Antibody variants against a plasmid stabilisation protein

The surface this antibody Fv covers on the plasmid stabilisation protein is mostly helical, with a short stretch of strand and a few loop residues alongside. It mixes hydrophobic side chains with several acidic ones. All structures and binding effects described here are inferred by computation, not observed in experiments.

Target sequence: MTYEVIITPEAEQQIINLHRYITEKAGNVIADNYANALLDYLDGFSTFPHRGNKRDDIRQGMRVTHFRHRTIIAFAVDSRKVFIVGIYHGGQSYETDFL

Starting design: VH: QVQLVQSGAEVKKPGSSVKVSCKASGGNFSSGEFSWVRQAPGQGLEYLGYIRPFVLAPRYNQKFKGRVTITADKSTSTAYMELSSLRSEDTAVYYCARLPDSYISGDNHSYWGQGTMVTVSS VL: DVVMTQSPLSLPVTLGQPASISCRSSQSLQKSPGINYLYWFQQRPGQSPRRLIYKASNRDSGVPDRFSGSGSGTDFTLKISRVEAEDVGVYYCMQGVQQPLTFGQGTKLEIK

Modelled complex:
């Protein structure tokens, strides 16, 4: 069973910002590799959408998982779709965005 | 429906560069993934690389590293592939394509441009 | 790189008879239980390729029922149950599990 993966405009911008941040810290090659690995990981939600932890305490229907320890992915699963709603890196707080 | 329309055929001398365009219509360009594939006369398909326009982070087949540049312009919904230091063995039809494995675009359909013939001859 | 090997490379077939094309990968194309990232394309003479099958066994919209894909892991098959004149062309498998994406050598299907 396969789900469609949809990146919200807010999450898209967070990925762009993350790519720029890593570029500044470690150069384009490392940033490109990280961003593409993250996007490949997000594609994996199409087959394993119910990963990570439910965070209904923050927002009903929200789930959270980690990518490589430092990136938090906030997402929701609905009607054969996975909505990537937030991408947070380096200890950024996501909880206030959804309250 | 998505359509990919490529620039016209080109004849080039060895050592020069060629830049092929691929204009997309009918889809979400910024969240898409645009791949480039070539086919030499009578030969099979060869993957060059791709770009995802919203991160502008191209990925290249190592075989072409240093000679291929893949870019995108969101404002015109156009992807580009530039191949430099052309050799006679670069003579091929060059395709842009939305290959089938990007679930991020929400579009699981495969679309191919009409192809662009690039002939490299002295 | 994942090496994709097709067999046969040339496939003469009598109209109305079945045809079978094999594709083998140098490593597993499976990322999730039951999901294999193997794709089949058809290129008719003078045309751009078009996708026939995605994820090993799923037929694209508008592809006739006589085309079917099967297999898992490293071994995959495209079958045409009853070859028609319009099926002439070159068939390619492609893996979608690892960059760079790679194609088989192609199988040229001809009516004998």
């Amino acid at each position: 069973m396969t789900y469609e993966v949809i990146i919200t405009p807010e999450a898209e911008q967070q990925i762009i910002n993350l790519h720029r941040y890593i570029t500044e810290k470690a150069g384009n090659v490392i940033a490109d590799n990280y961003a593409n690995a993250l996007l490949d990981y997000l594609d994996g939600f199409s087959t394993f959408p119910h990963r990570g932890n439910k965070r209904d305490d923050i927002r009903q229907g929200m789930r959270v998982t980690h990518f490589r320890h430092r990136t938090i992915i906030a997402f929701a699963v609905d009607s054969r779709k996975v909505f990537i709603v937030g991408i947070y890196h380096g200890g950024q707080s996501y909880e206030t965005d959804f309250l | 429906q998505v359509q990919l329309v490529q620039s016209g055929a080109e004849v080039k001398k060895p050592g020069s560069s060629v830049k092929v365009s691929c204009k997309a219509s009918g889809g979400n360009f910024s969240s898409g993934e645009f791949s480039w594939v070539r086919q030499a006369p009578g030969q099979g398909l060869e993957y060059l690389g791709y770009i995802r326009p919203f991160v502008l982070a191209p990925r290249y087949n190592q075989k072409f590293k240093g000679r291929v540049t893949i870019t995108a312009d969101k404002s015109t919904s156009t992807a580009y592939m530039e191949l430099s230091s052309l050799r006679s063995e670069d003579t091929a039809v060059y395709y842009c394509a939305r290959l089938p494995d990007s679930y991020i675009s929400g579009d699981n359909h495969s679309y191919w441009g009409q192809g662009t013939m690039v002939t490299v001859s002295s | 790189d994942v090496v994709m090997t097709q067999s046969p490379l040339s496939l003469p077939v009598t109209l109305g008879q079945p045809a079978s094309i094999s594709c083998r990968s140098s490593q597993s194309l499976q990322k999730s239980p039951g999901i294999n990232y193997l794709y089949w394309f058809q290129q008719r003479p003078g045309q751009s390729p078009r996708r026939l099958i995605y994820k090993a066994s799923n037929r694209d919209s508008g592809v006739p029922d006589r085309f079917s894909g099967s297999g898992s892991g490293t071994d995959f098959t495209l079958k045409i149950s009853r070859v028609e004149a319009e099926d002439v062309g070159v068939y390619y498998c492609m893996q979608g599990v690892q960059q760079p994406l790679t194609f088989g050598q192609g199988t040229k299907l001809e009516i004998k």

Binder residues carry H: for the heavy chain or L: for the light chain, and target residues have no prefix. Numbering runs sequentially along each chain and follows no antibody scheme. Each candidate is made from, and compared with, the working design, meaning the best one so far.

1. H:R52->Y + H:I104->L. In CDR-H2, the arginine forms a salt bridge with D40, hydrogen-bonds to N36 and rests on L39, while the CDR-H3 isoleucine lies against I7, L39 and D43. Predicted affinity decreases, and the starting design stays. The candidate cannot be placed reliably on the target. Tyrosine cannot supply the charge that pairs with D40, but leucine's different branching could also be responsible.

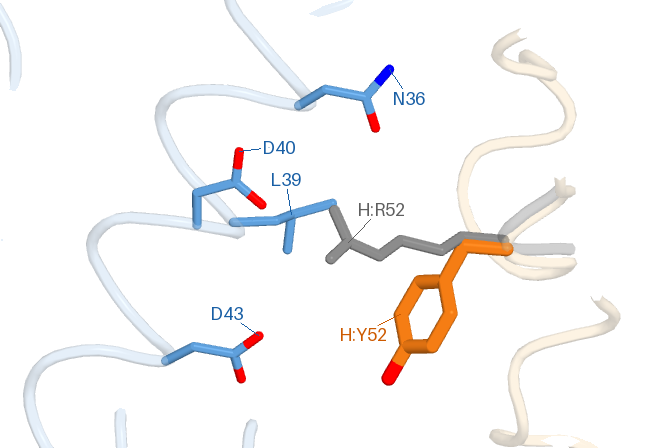
H:R52->Y laid onto the earlier pose near N36, L39 and D40, with the old side chain gray, the new one orange and target residues blue. Each close-up shows one of several predicted models, with close polar atoms joined by dashes; the text counts only contacts that most of the models share.

2. H:A57->R. This CDR-H2 alanine sits against D32. Computed binding goes down, and no dependable model of the complex emerges. Although arginine could in principle pair with the aspartate, there may be too little room for it.

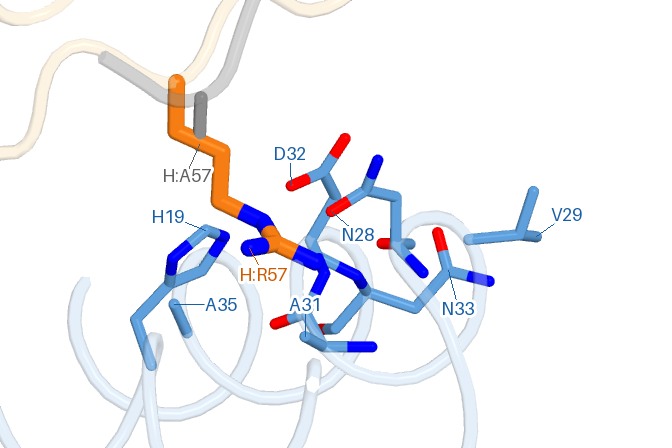
H:A57->R laid onto the earlier pose, with target residues including H19, D32 and A35.

3. H:F54->H + L:I35->V. The CDR-H2 phenylalanine contacts E12, I15, I16 and L39, and the CDR-L1 isoleucine touches T47. The pair comes out behind in the prediction, with its binding geometry uncertain. Both edits reduce hydrophobic surface, a plausible cost that cannot be assigned to either alone.

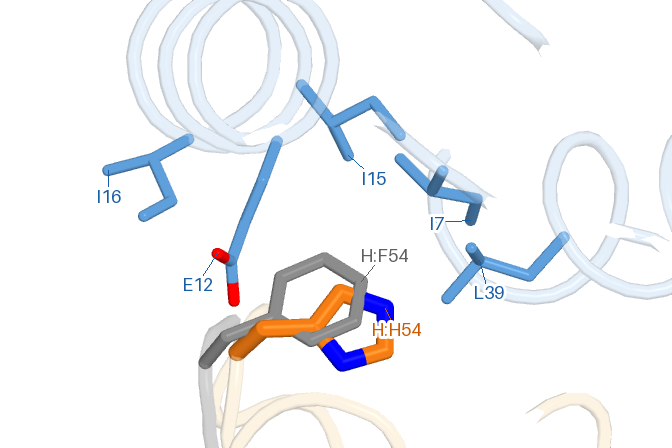
H:F54->H among I7, E12, I15, I16 and L39.

4. H:D101->N + L:S32->F. The CDR-H3 aspartate only grazes D43, while the CDR-L1 serine lies against F48. This combination is computed to be unfavorable, so the starting design remains. Removing an acid near D43 and offering F48 an aromatic partner both sound reasonable, and without a trustworthy placement the loss is unexplained.

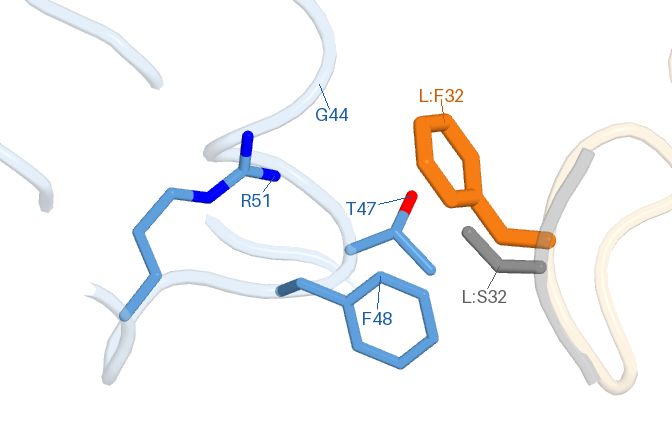
L:S32->F beside G44, T47, F48 and R51.

5. H:S31->K + H:P58->T. The CDR-H1 serine has no stable contact, and the CDR-H2 proline just brushes D32 and N36. Predicted affinity increases greatly, and this becomes the working design. H:K31 reaches E12, while H:T58 hydrogen-bonds to D32 and N36 through its backbone and to D32 through its side chain. Elsewhere, H:S102 gains a hydrogen bond to D43, H:V55 meets I15 and H:I104 meets L42, though H:Y103 loses its packing against V5. Both edits plausibly suit this acidic surface, but their shares cannot be separated here.

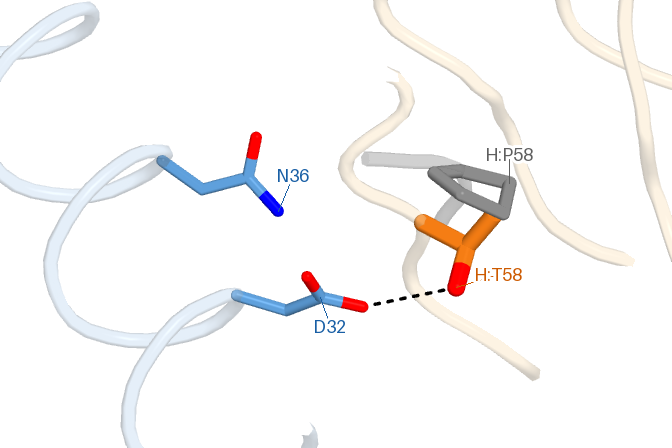
H:P58->T with D32 and N36.

6. H:S102->D. This CDR-H3 serine now hydrogen-bonds to D43. Computed binding goes down sharply, and the edit is dropped. The new contacts cannot be read with confidence, but replacing a small neutral hydroxyl with a carboxylate probably breaks that bond and sets two negative charges together.

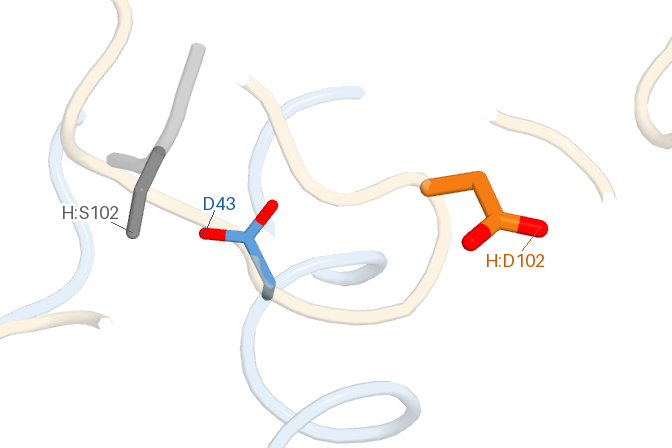
H:S102->D laid onto the earlier pose beside D43.

7. H:L56->G + H:H109->D. The CDR-H2 leucine makes only glancing contact with D32, and the CDR-H3 histidine has no consistent target partner. The candidate comes out ahead in the prediction, and both edits are carried forward. Neither new residue adds a contact, while H:V55 loses its packing with I15 and I16, and H:I104 with L42. The contacts do not explain the gain, which might reflect loop conformation.

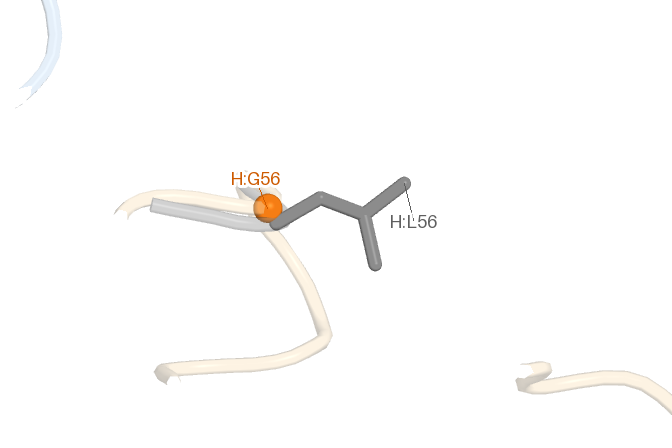
H:L56->G, with no target residue close enough to draw.

8. H:T58->P. The threonine holds D32 and N36 by hydrogen bonds, and the edit restores the starting residue. Predicted affinity decreases, so threonine stays. Proline rests on D32 and keeps a backbone bond to N36, and H:A57 gains one too, but the hydrogen bonds to D32 disappear, as does that between H:S102 and D43. Having neither a hydroxyl nor a backbone NH, proline seems a poor partner for the aspartate.

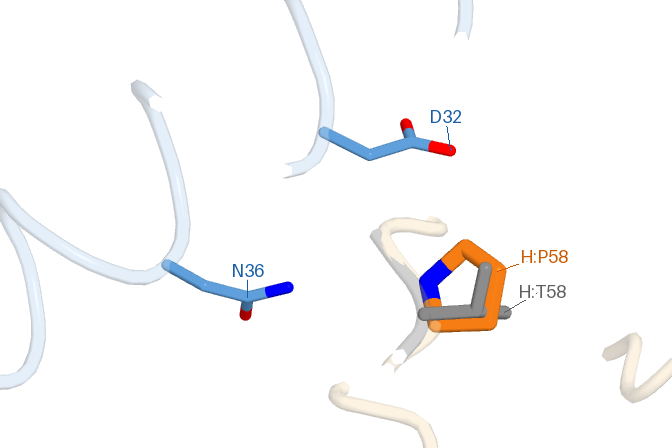
H:T58->P next to D32 and N36.

9. H:T58->A + L:G34->R. The threonine bonds to D32 and N36, whereas the CDR-L1 glycine has no lasting target contact. Together the edits are computed to be unfavorable, and neither is kept. Alanine only skims D32 and N36, and the arginine finds no steady partner. The missing hydroxyl is a likely cause, although replacing a loop glycine may carry its own cost.

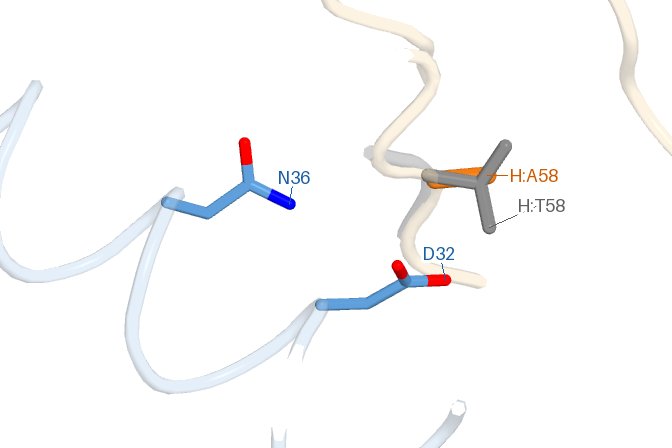
H:T58->A with D32 and N36.

10. H:Y50->T. This CDR-H2 tyrosine lies against N36 and hydrogen-bonds to it. Computed binding goes up, and the edit joins the working design. Threonine makes no stable target contact, so direct interactions do not account for the result. Perhaps the smaller side chain lets its neighbours settle more comfortably around N36.

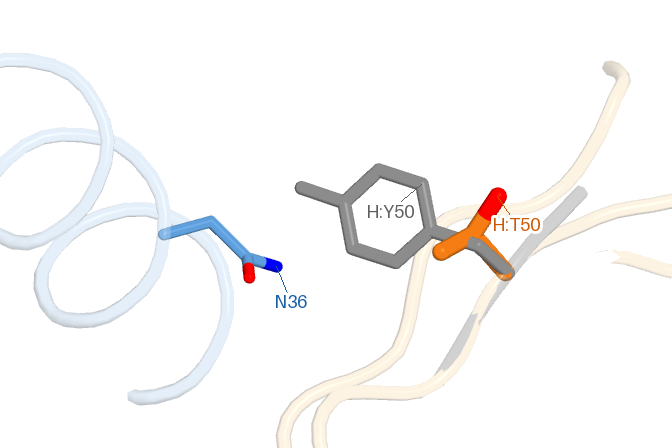
H:Y50->T near N36.

11. H:K31->W. In the working design, the lysine forms a salt bridge with E12 and a hydrogen bond to the backbone of I7. The candidate comes out behind in the prediction and is set aside. Tryptophan contacts I7, E12 and L39 and hydrogen-bonds to E12, but the salt bridge is gone and H:F54 no longer packs against L39. The added bulk apparently does not repay those losses.

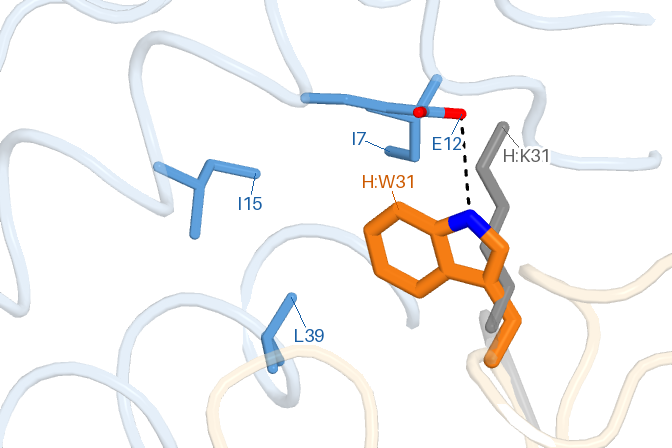
H:K31->W among I7, E12, I15 and L39.

12. H:G56->K. The glycine is only marginally in contact with D32. Predicted affinity is essentially unchanged, and the working design keeps glycine. Lysine also just grazes D32 and forms no salt bridge, suggesting that a side chain here contributes little directly.

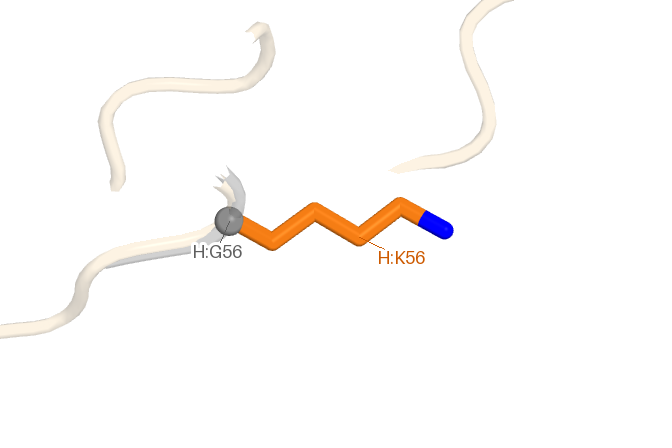
H:G56->K, with no target residue near enough to be shown.

13. H:F54->R. The ring sits against E12, I15, I16 and L39. The edit is computed to be unfavorable, so phenylalanine remains. Arginine contacts E12 and forms a salt bridge with it, but gives up I15, I16 and L39. Covering that hydrophobic patch appears to be worth more than another charge pair.

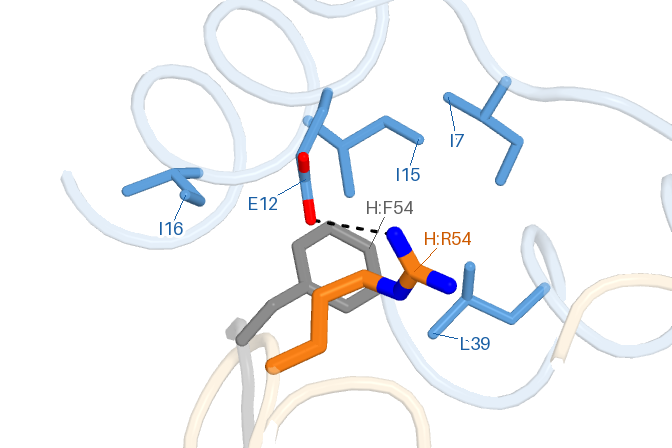
H:F54->R with I7, E12, I15, I16 and L39.

14. L:P33->Y. This CDR-L1 proline rests against F48. Predicted affinity decreases steeply, and the edit is discarded. Tyrosine still touches F48, but the binder shifts on the target, with L:S32 losing F48 and H:V55 picking up I15. The compact, rigid proline probably gives the loop a fit that the larger ring disturbs.

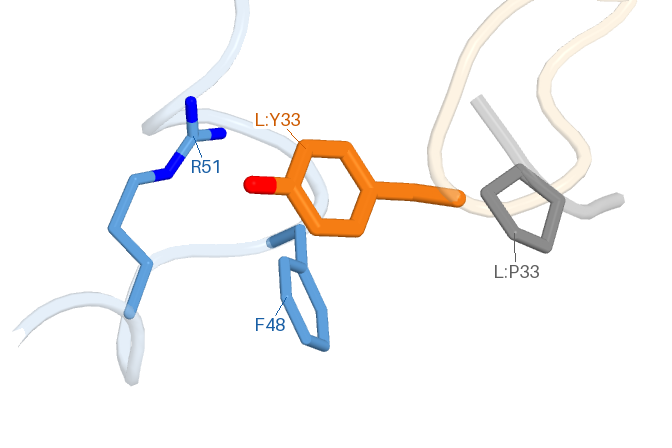
L:P33->Y near F48 and R51, with the old binder laid onto the new pose.

15. H:T58->P. The threonine still bonds to D32 and N36, now in a design that carries H:T50. Computed binding goes down, and threonine is retained. Proline scarcely reaches either residue, and a new backbone bond from H:A57 to N36 does not appear to compensate. As in candidate 8, the bonds to D32 seem to matter.

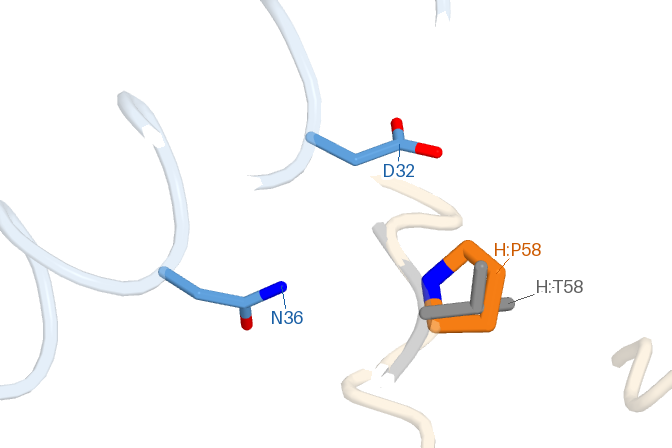
H:T58->P beside D32 and N36.

16. H:I104->Y. The isoleucine nestles among V5, I7, L39 and D43, between strand and helix. This candidate comes out far behind in the prediction and is not kept. Its position on the target is unresolved, but a long aromatic side chain with a polar tip probably fits this largely aliphatic site badly.

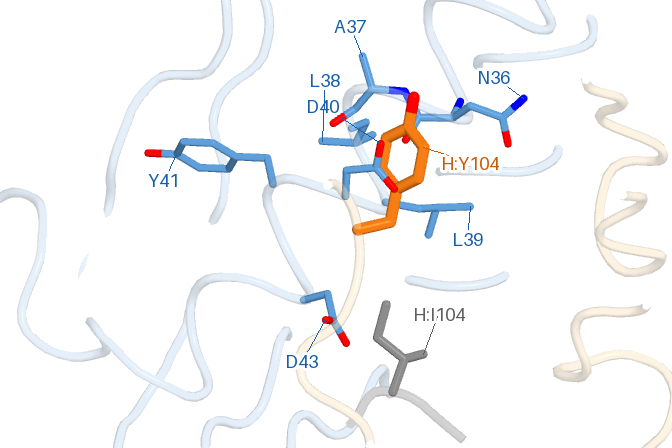
H:I104->Y laid onto the earlier pose, with target residues including N36, L39, D40 and D43.

17. H:T58->P + H:S102->K. The threonine hydrogen-bonds to D32 and N36, and the serine to D43. The pair is computed to be strongly unfavorable, leaving the working design as it is. Proline keeps only a backbone bond to N36. Lysine forms a salt bridge with D40 and lies against D43 without the serine's hydrogen bond, while L:S32 loses F48. Since the proline edit alone costs less in candidate 15, lysine probably adds to the loss despite its complementary charge.

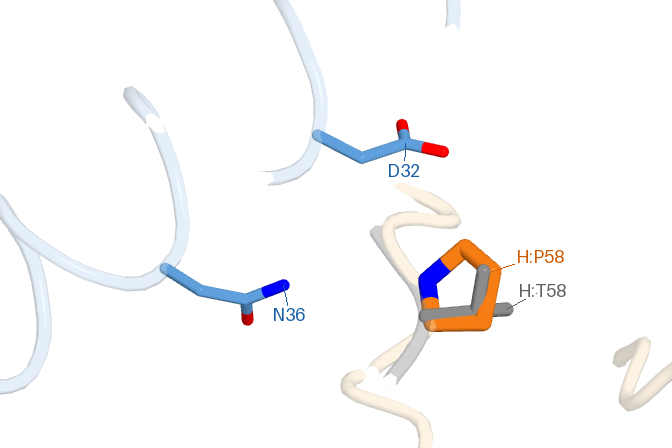
H:T58->P shown with D32 and N36.

The best design overall is candidate 10, which carries H:S31->K + H:Y50->T + H:L56->G + H:P58->T + H:H109->D. It comes out far ahead of the start in the prediction, and its interface is modelled with confidence.

Final design: VH: QVQLVQSGAEVKKPGSSVKVSCKASGGNFSKGEFSWVRQAPGQGLEYLGTIRPFVGATRYNQKFKGRVTITADKSTSTAYMELSSLRSEDTAVYYCARLPDSYISGDNDSYWGQGTMVTVSS VL: DVVMTQSPLSLPVTLGQPASISCRSSQSLQKSPGINYLYWFQQRPGQSPRRLIYKASNRDSGVPDRFSGSGSGTDFTLKISRVEAEDVGVYYCMQGVQQPLTFGQGTKLEIK

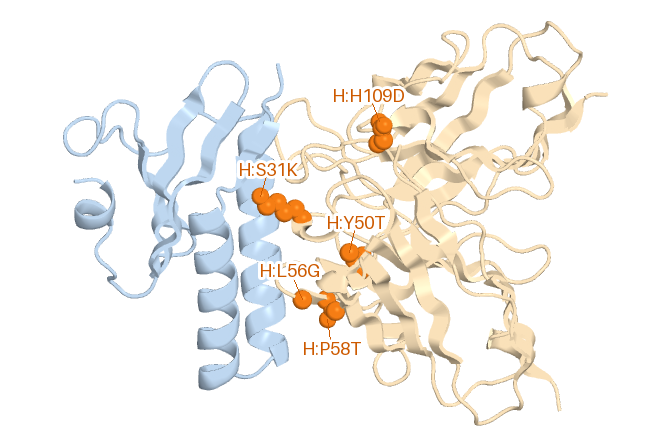
The whole final complex, with the target pale blue, the binder pale orange and side chains that differ from the start as orange spheres.

Against this target, the predictions favor a well-placed partner for each acid in the site. H:K31 pairs with E12, and H:R52 and H:R59 pair with D40 while also contacting N36. D32 and D43 are best served, among the residues tried, by the small hydroxyl side chains of H:T58 and H:S102.

They also favor hydrophobic side chains of the appropriate size: phenylalanine at H:54 over I15, I16 and L39, and isoleucine at H:104 against V5, I7 and L39. Around these, H:Y103 bonds backbone to backbone with V5, H:V55 touches H19, and the small H:A57 lies against D32. In the light chain, the compact L:S32 and L:P33 cover F48, with L:I35 on T47. Threonine is preferred to tyrosine at H:50, while H:56 accepts glycine or lysine.

The edits to avoid, by these predictions, are proline at H:58, charge of either sign at H:102, arginine at H:54 or H:57, and large aromatic rings at H:31, H:104 or L:33. Acidic as the surface is, a new salt bridge is not expected to help when it costs good packing or a well-placed hydrogen bond.